# Nanobody variants against a GreA/GreB C-terminal domain-containing protein

The surface covered by this nanobody combines charged and polar helical residues with neighbouring loops and strands that offer hydrophobic side chains and exposed backbone. It belongs to a transcription elongation factor GreA/GreB C-terminal domain-containing protein from Flavobacteriia. All structures here are computed, and the outcomes derive from those models rather than from measurement.

Target sequence: MSIKNQIINHYQVLLQDKIDVYQDLIASLTEDAQNDAKSSAGDKHETTLSKLHIEQEKIALKLNEALTQKQVVTKIDLDQQTDRVVLGSLVKTNNLIVLIATALPKITIDNQSFFSISPQSPLGEQLLGQEIGHTFQMNQVHYEILEIL

Starting nanobody: QVQLVESGGGLVQAGGSLRLSCAASGRTSELYGVGWFRQAPGKEREFVAAIDLDLGITYYADSVKGRFTISRDNAKNTVYLQMNSLKPEDTAVYYCAALTEARDTLDYPEDYDYWGQGTQVTVSS

Folding the sequences together gives this model.
């Protein structure tokens, strides 16, 4: 299994675990809101129901974000070969190895760190559209593109 | 689970400099990024600068680019905002904030999970 495949699989699992947690939480909050609405009246219970609905909306937004991120990662073509950095590229530089997809936590595989960034981030903007051998400096760090997978 | 404490605010003449500090304590290993926001009286809170803690990528509002520098000291769990060439319009309460989830951008205050108490910066003409 290629390193690109391992990275993408790791992020898919991470995102699915996150999605599952948010879905369970939304289901639990929905049940609590339904039970509270049936069993109570008055200002105190109405305030509690309003807080539950606000929490449901917050978690729903987080779920939608995670679903969108999973879509981005899932659409990456593992067999892609390009001369220039595009969405879905795994870019190896002299300093780091980064997937161009969406912002996700750093992962470590076999003592090597891998990062995931959006093409809209400052580093993503410097990399997108460039080819092997391109150099640039960001925050006083020198980068050179060595490989595009 | 994370507490943020700002320091370094004060009164300074236009053209002067201040350095703000944001010390983080608690479960700081869960933090993805730290940002600075500011709010002047009667105005909405606005983004100033942010840094992600994985890559050290820095983000700046256009109004502060070239004048302000965000940096970090991981050993002290502290993020700094060096403010140079200060102008009266920089007068505001400055808030440190931290987020625990990776984001494509770091300039939306609604994405931040933890907030400091704020420190006043006043720039006199």

Numbering runs sequentially along each chain and follows no antibody scheme. Every edit is made in the nanobody, and each variant is compared with the parent sequence, the best design up to that point.

## 1. A102->W

A102->W comes out far behind in the prediction. In the parent sequence, this CDR3 alanine rests against target A103 and L104, whereas the tryptophan variant cannot be docked with confidence. The bulky indole probably does not fit where a methyl group lies so close to the target loop.

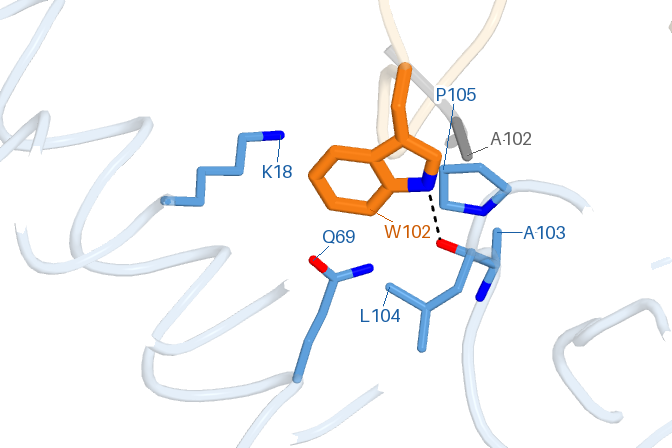
A102->W near target K18, Q69, A103, L104 and P105, with the old side chain in gray, the new one in orange and target residues in blue. Only one of the repeated predictions is pictured each time, with dashes for its possible hydrogen bonds; the description keeps to bonds found in a majority of the models.

## 2. Y59->F

Y59->F leaves predicted affinity about the same. Either ring at this CDR2 position lies against target P122, so the hydroxyl seems dispensable. Elsewhere, binder I57 reaches target M138, and binder D104 trades its earlier contacts for a hydrogen bond to target S118. The parent sequence is kept.

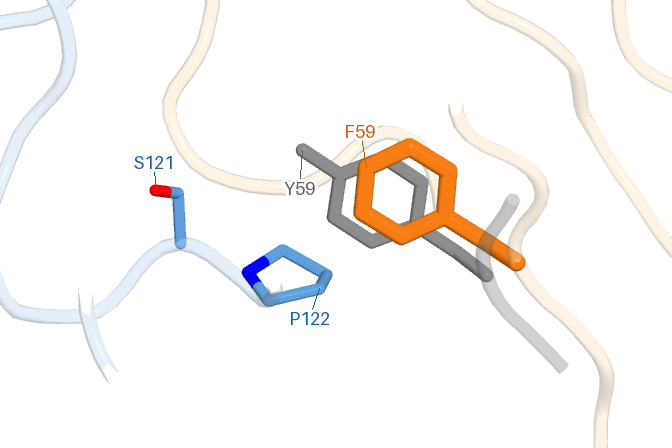
Y59->F beside target S121 and P122.

## 3. L55->F

Predicted affinity is lower with L55->F. The CDR2 leucine sits against target F115, but with phenylalanine the model settles on no reliable arrangement. Both residues are hydrophobic, which suggests that size and shape also matter here.

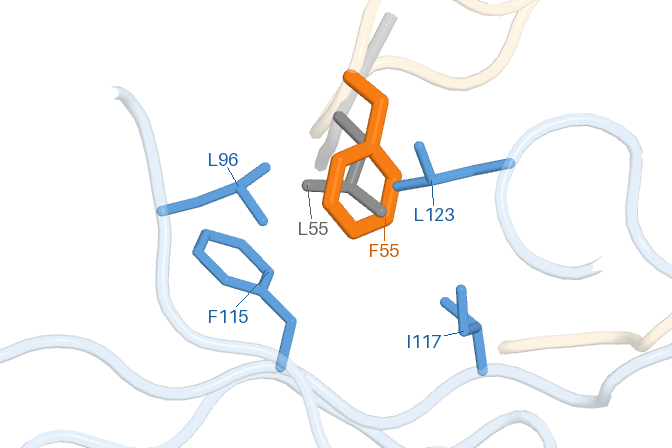
L55->F among target L96, F115, I117 and L123.

## 4. Y32->G

Y32->G is expected to make little difference and is not retained. The CDR1 tyrosine only grazes target A103, and glycine makes no lasting contact. Some contacts of binder I57 and D104 rearrange, but the ring itself appears to contribute little.

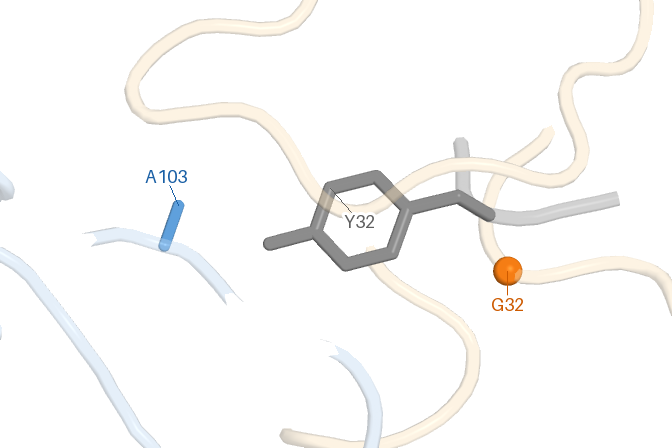
Y32->G near target A103.

## 5. G56->S

With G56->S, the variant comes out level in the prediction, and glycine stays. Both residues hydrogen-bond to target N139 through the CDR2 backbone, which may explain why a small side chain neither adds nor costs much.

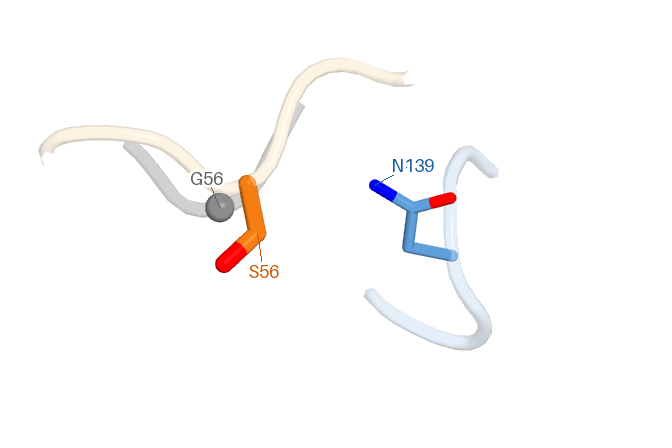
G56->S next to target N139.

## 6. L55->E

L55->E is expected to hurt greatly. Where leucine covered target F115, glutamate yields no dependable model of the complex. A carboxylate would probably lose water on this hydrophobic patch without finding a compensating partner.

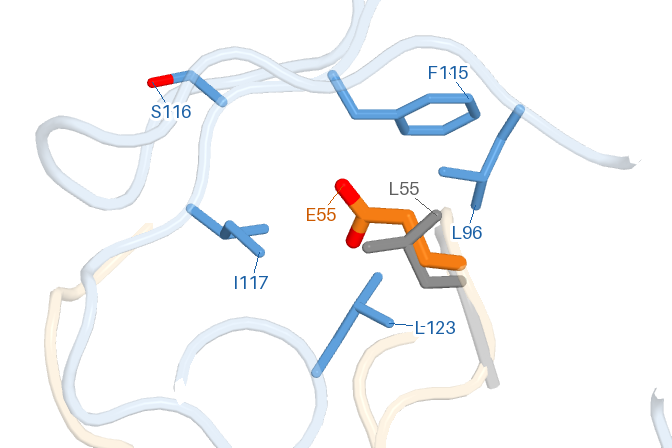
L55->E with target L96, F115, S116, I117 and L123.

## 7. L55->P and I57->V

Together, L55->P and I57->V come out behind in the prediction. The original residues cover target F115 and target P122 and L123, respectively, and the variant's placement is uncertain. Both edits shorten a hydrophobic side chain, and proline also restricts the backbone, so either could be responsible.

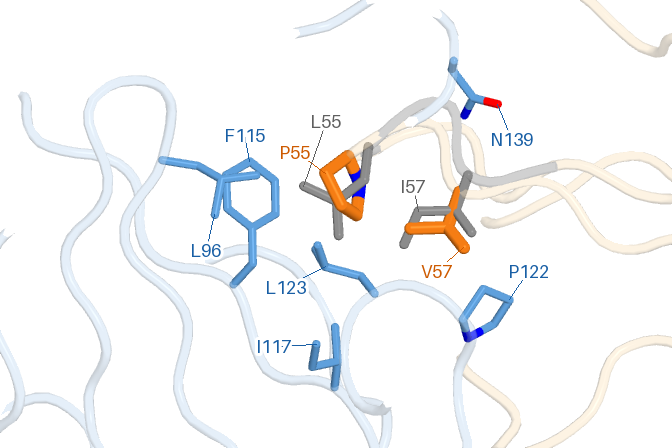
L55->P and I57->V facing target L96, F115, I117, P122, L123 and N139.

## 8. D54->K and T58->I

Predicted affinity is much lower for D54->K with T58->I. In the parent sequence, binder D54 touches target F115 and hydrogen-bonds to the backbone of target K106, while binder T58 hydrogen-bonds to target N139. No trustworthy complex emerges for the variant. Charge reversal near a target lysine and loss of the threonine hydroxyl are both plausible causes.

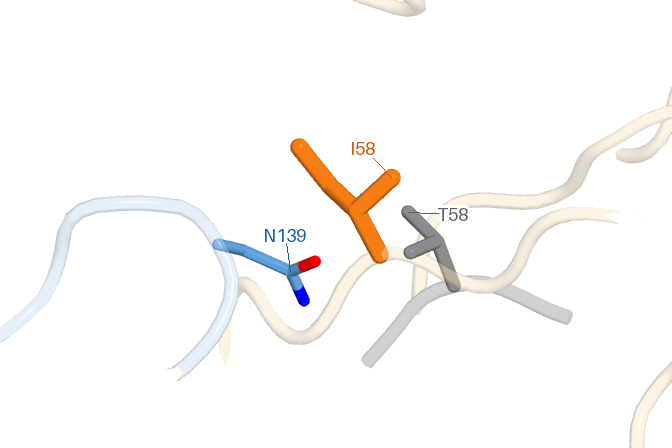
T58->I beside target N139.

## 9. L55->R

L55->R falls far behind in the prediction. Leucine's contact with target F115 gives way to an unresolved binding mode, as it does with glutamate. Since either charge is costly and phenylalanine also loses ground, the site seems to prefer a medium-sized aliphatic residue.

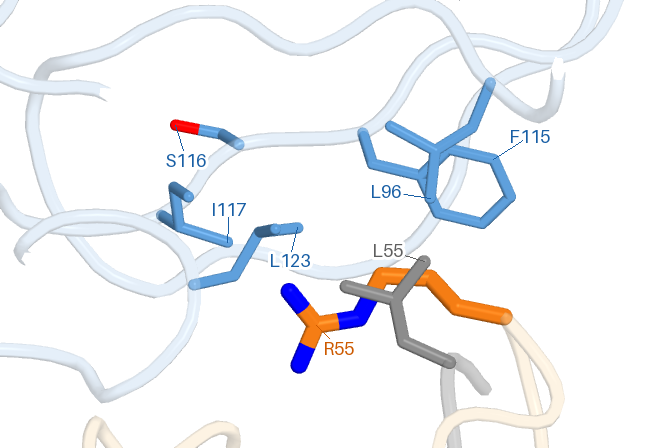
L55->R with target L96, F115, S116, I117 and L123.

## 10. D54->K and D104->G

The combination of D54->K and D104->G is expected to hurt severely. Besides disturbing position 54, it removes the CDR3 aspartate that touches target S118 and hydrogen-bonds to target T102 and the backbone of target A103. The model cannot place this variant reliably. Because D54->K also appears in variant 8, it is a suspect, but neither variant isolates it.

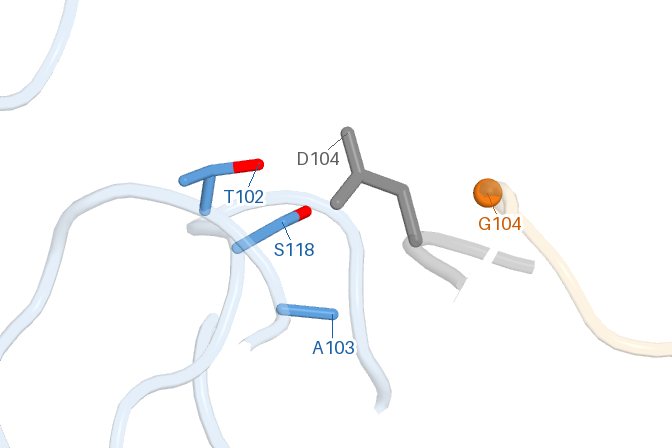
D104->G near target T102, A103 and S118, with the variant laid onto the earlier design's pose.

## 11. S29->D and T100->L

S29->D and T100->L together come out ahead in the prediction, and both enter the parent sequence. Neither the CDR1 nor the CDR3 position touches the target consistently, before or after, so contacts do not explain the gain. An effect on loop conformation is possible.

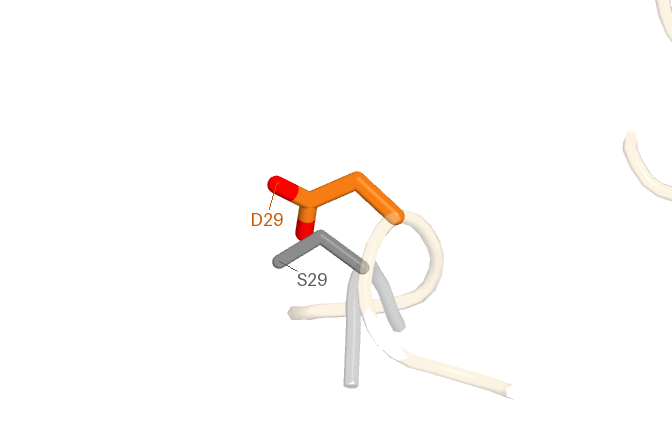
S29->D, with no target residue close enough to be drawn.

## 12. D54->F

D54->F gives a far lower predicted affinity. In the current parent sequence, the aspartate lies against target F115, yet an aromatic replacement leaves the docking uncertain. Together with the lysine variants, this suggests that the position suits a short acidic side chain near target K106.

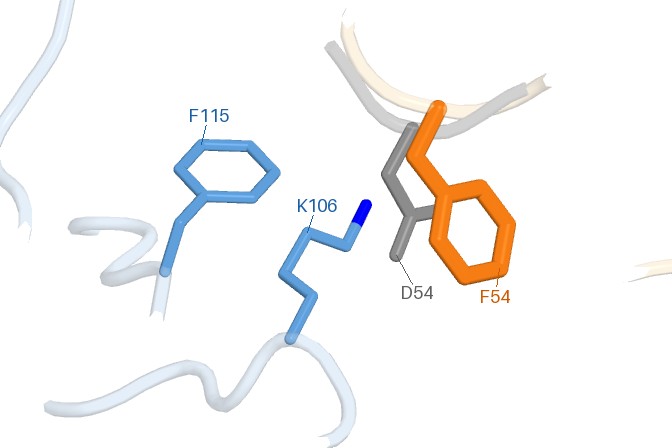
D54->F near target K106 and F115.

## 13. I57->M

Predicted affinity is higher with I57->M, which is carried forward. Methionine keeps isoleucine's contacts with target P122 and L123 and also reaches target S121. Its longer, unbranched side chain probably follows this surface more closely while remaining hydrophobic.

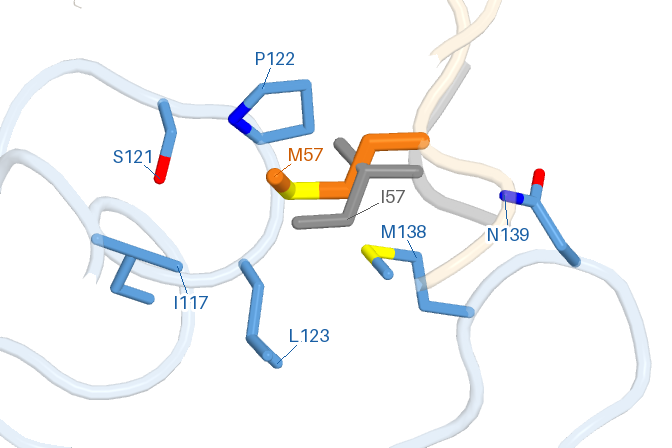
I57->M amid target I117, S121, P122, L123, M138 and N139.

## 14. R103->I and Y108->N

The pair R103->I and Y108->N is expected to help and joins the parent sequence. The CDR3 arginine forms a salt bridge with target E65 but also lies near the positive charge of target K18. Isoleucine still rests against E65, with neither charge interaction. Binder position 108 stays clear of steady contact in both models.

Elsewhere, binder D113 gains a salt bridge with target K62, while binder D104 comes close to the like-charged target E65. Relief of repulsion from K18 and the new salt bridge may outweigh the costs, although the gain cannot be assigned to one edit.

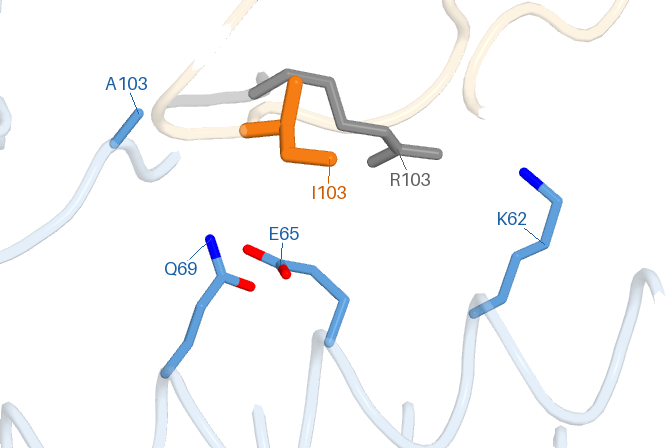
R103->I near target K62, E65, Q69 and A103.

## 15. M57->I and I103->E

M57->I with I103->E comes out far behind in the prediction. Returning to isoleucine at binder position 57 gives up target S121, reversing the gain of variant 13. Glutamate at binder position 103 replaces nonpolar contact with a negative charge beside target E65. That repulsion probably adds to the loss, even though binder D104 is no longer close to E65.

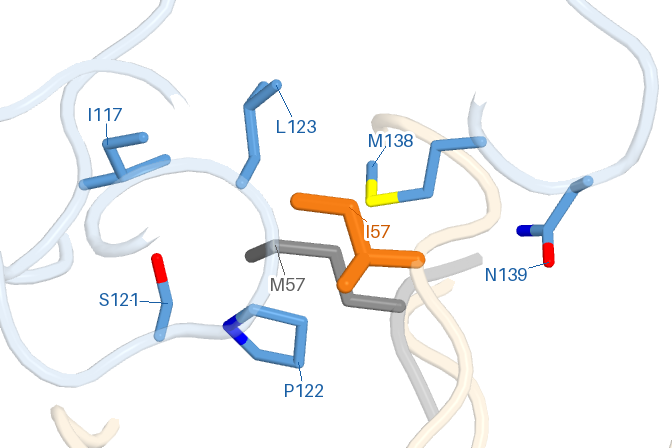
M57->I amid target I117, S121, P122, L123, M138 and N139.

## 16. Y32->F

Predicted affinity is essentially unchanged by Y32->F, so tyrosine remains. Either ring merely brushes target A103. As with glycine at this position, the result suggests a tolerant site at the edge of the interface.

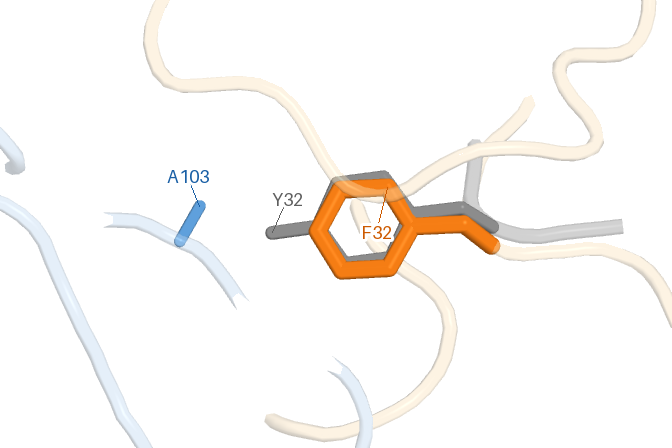
Y32->F near target A103.

## 17. E101->W and D104->S

E101->W combined with D104->S lowers predicted affinity. Binder E101 forms a salt bridge with target K18 and a hydrogen bond with target Y22. Tryptophan loses these, instead lying against target L14, L15, K18 and P105 and hydrogen-bonding to target Q69. Binder A102 also reaches target P105.

Serine at binder position 104 keeps the hydrogen bond to target T102 and avoids the repulsion from target E65, but loses contact with target S118 and the backbone of target A103. The new nonpolar contacts apparently do not repay the lost polar ones, though the two edits cannot be separated.

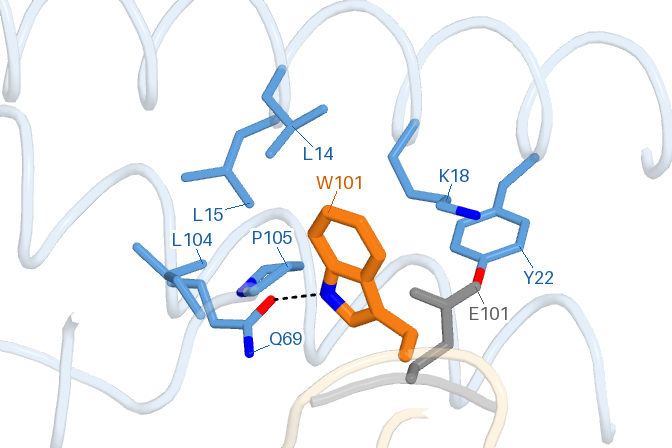
E101->W with target L14, L15, K18, Y22, Q69, L104 and P105.

## What this target wants from a binder

The best design is variant 14, which carries S29->D, I57->M, T100->L, R103->I and Y108->N. It comes out far ahead of the starting nanobody in the prediction, with a confidently modelled interface.

Final nanobody: QVQLVESGGGLVQAGGSLRLSCAASGRTDELYGVGWFRQAPGKEREFVAAIDLDLGMTYYADSVKGRFTISRDNAKNTVYLQMNSLKPEDTAVYYCAALLEAIDTLDNPEDYDYWGQGTQVTVSS

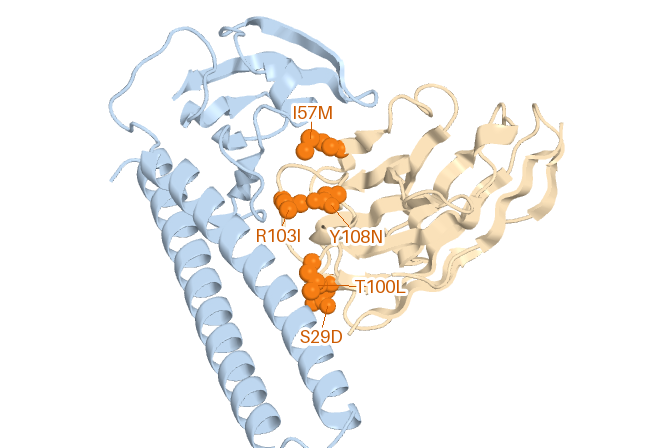
The whole final complex, with the target in pale blue, the binder in pale orange and side chains that differ from the start as orange spheres.

In CDR2, the predictions favor well-fitted hydrophobic side chains: leucine at 55 against target F115, methionine at 57 along target S121, P122 and L123, and an aromatic ring at 59 on target P122. Beside them, they favor aspartate at 54, which hydrogen-bonds to the backbone of target K106.

In CDR3, they favor a small residue at 102 against target A103 and L104. The best model also has acidic residues with specific partners: binder E101 with target K18 and Y22, binder D104 with target T102 and the A103 backbone, and binder D113 with target K62. Nonpolar isoleucine at binder position 103 appears to suit the oppositely charged target K18 and E65 nearby. The evidence for binder positions 101, 103 and 104 comes only from paired edits.

Binder positions 32 and 56 tolerate the replacements tried. The predictions argue against large aromatic residues at 54, 55 or 102 and against either charge at 55. Less directly, they also disfavor lysine at 54, an acid at 103 and giving up the polar contacts of 101 and 104.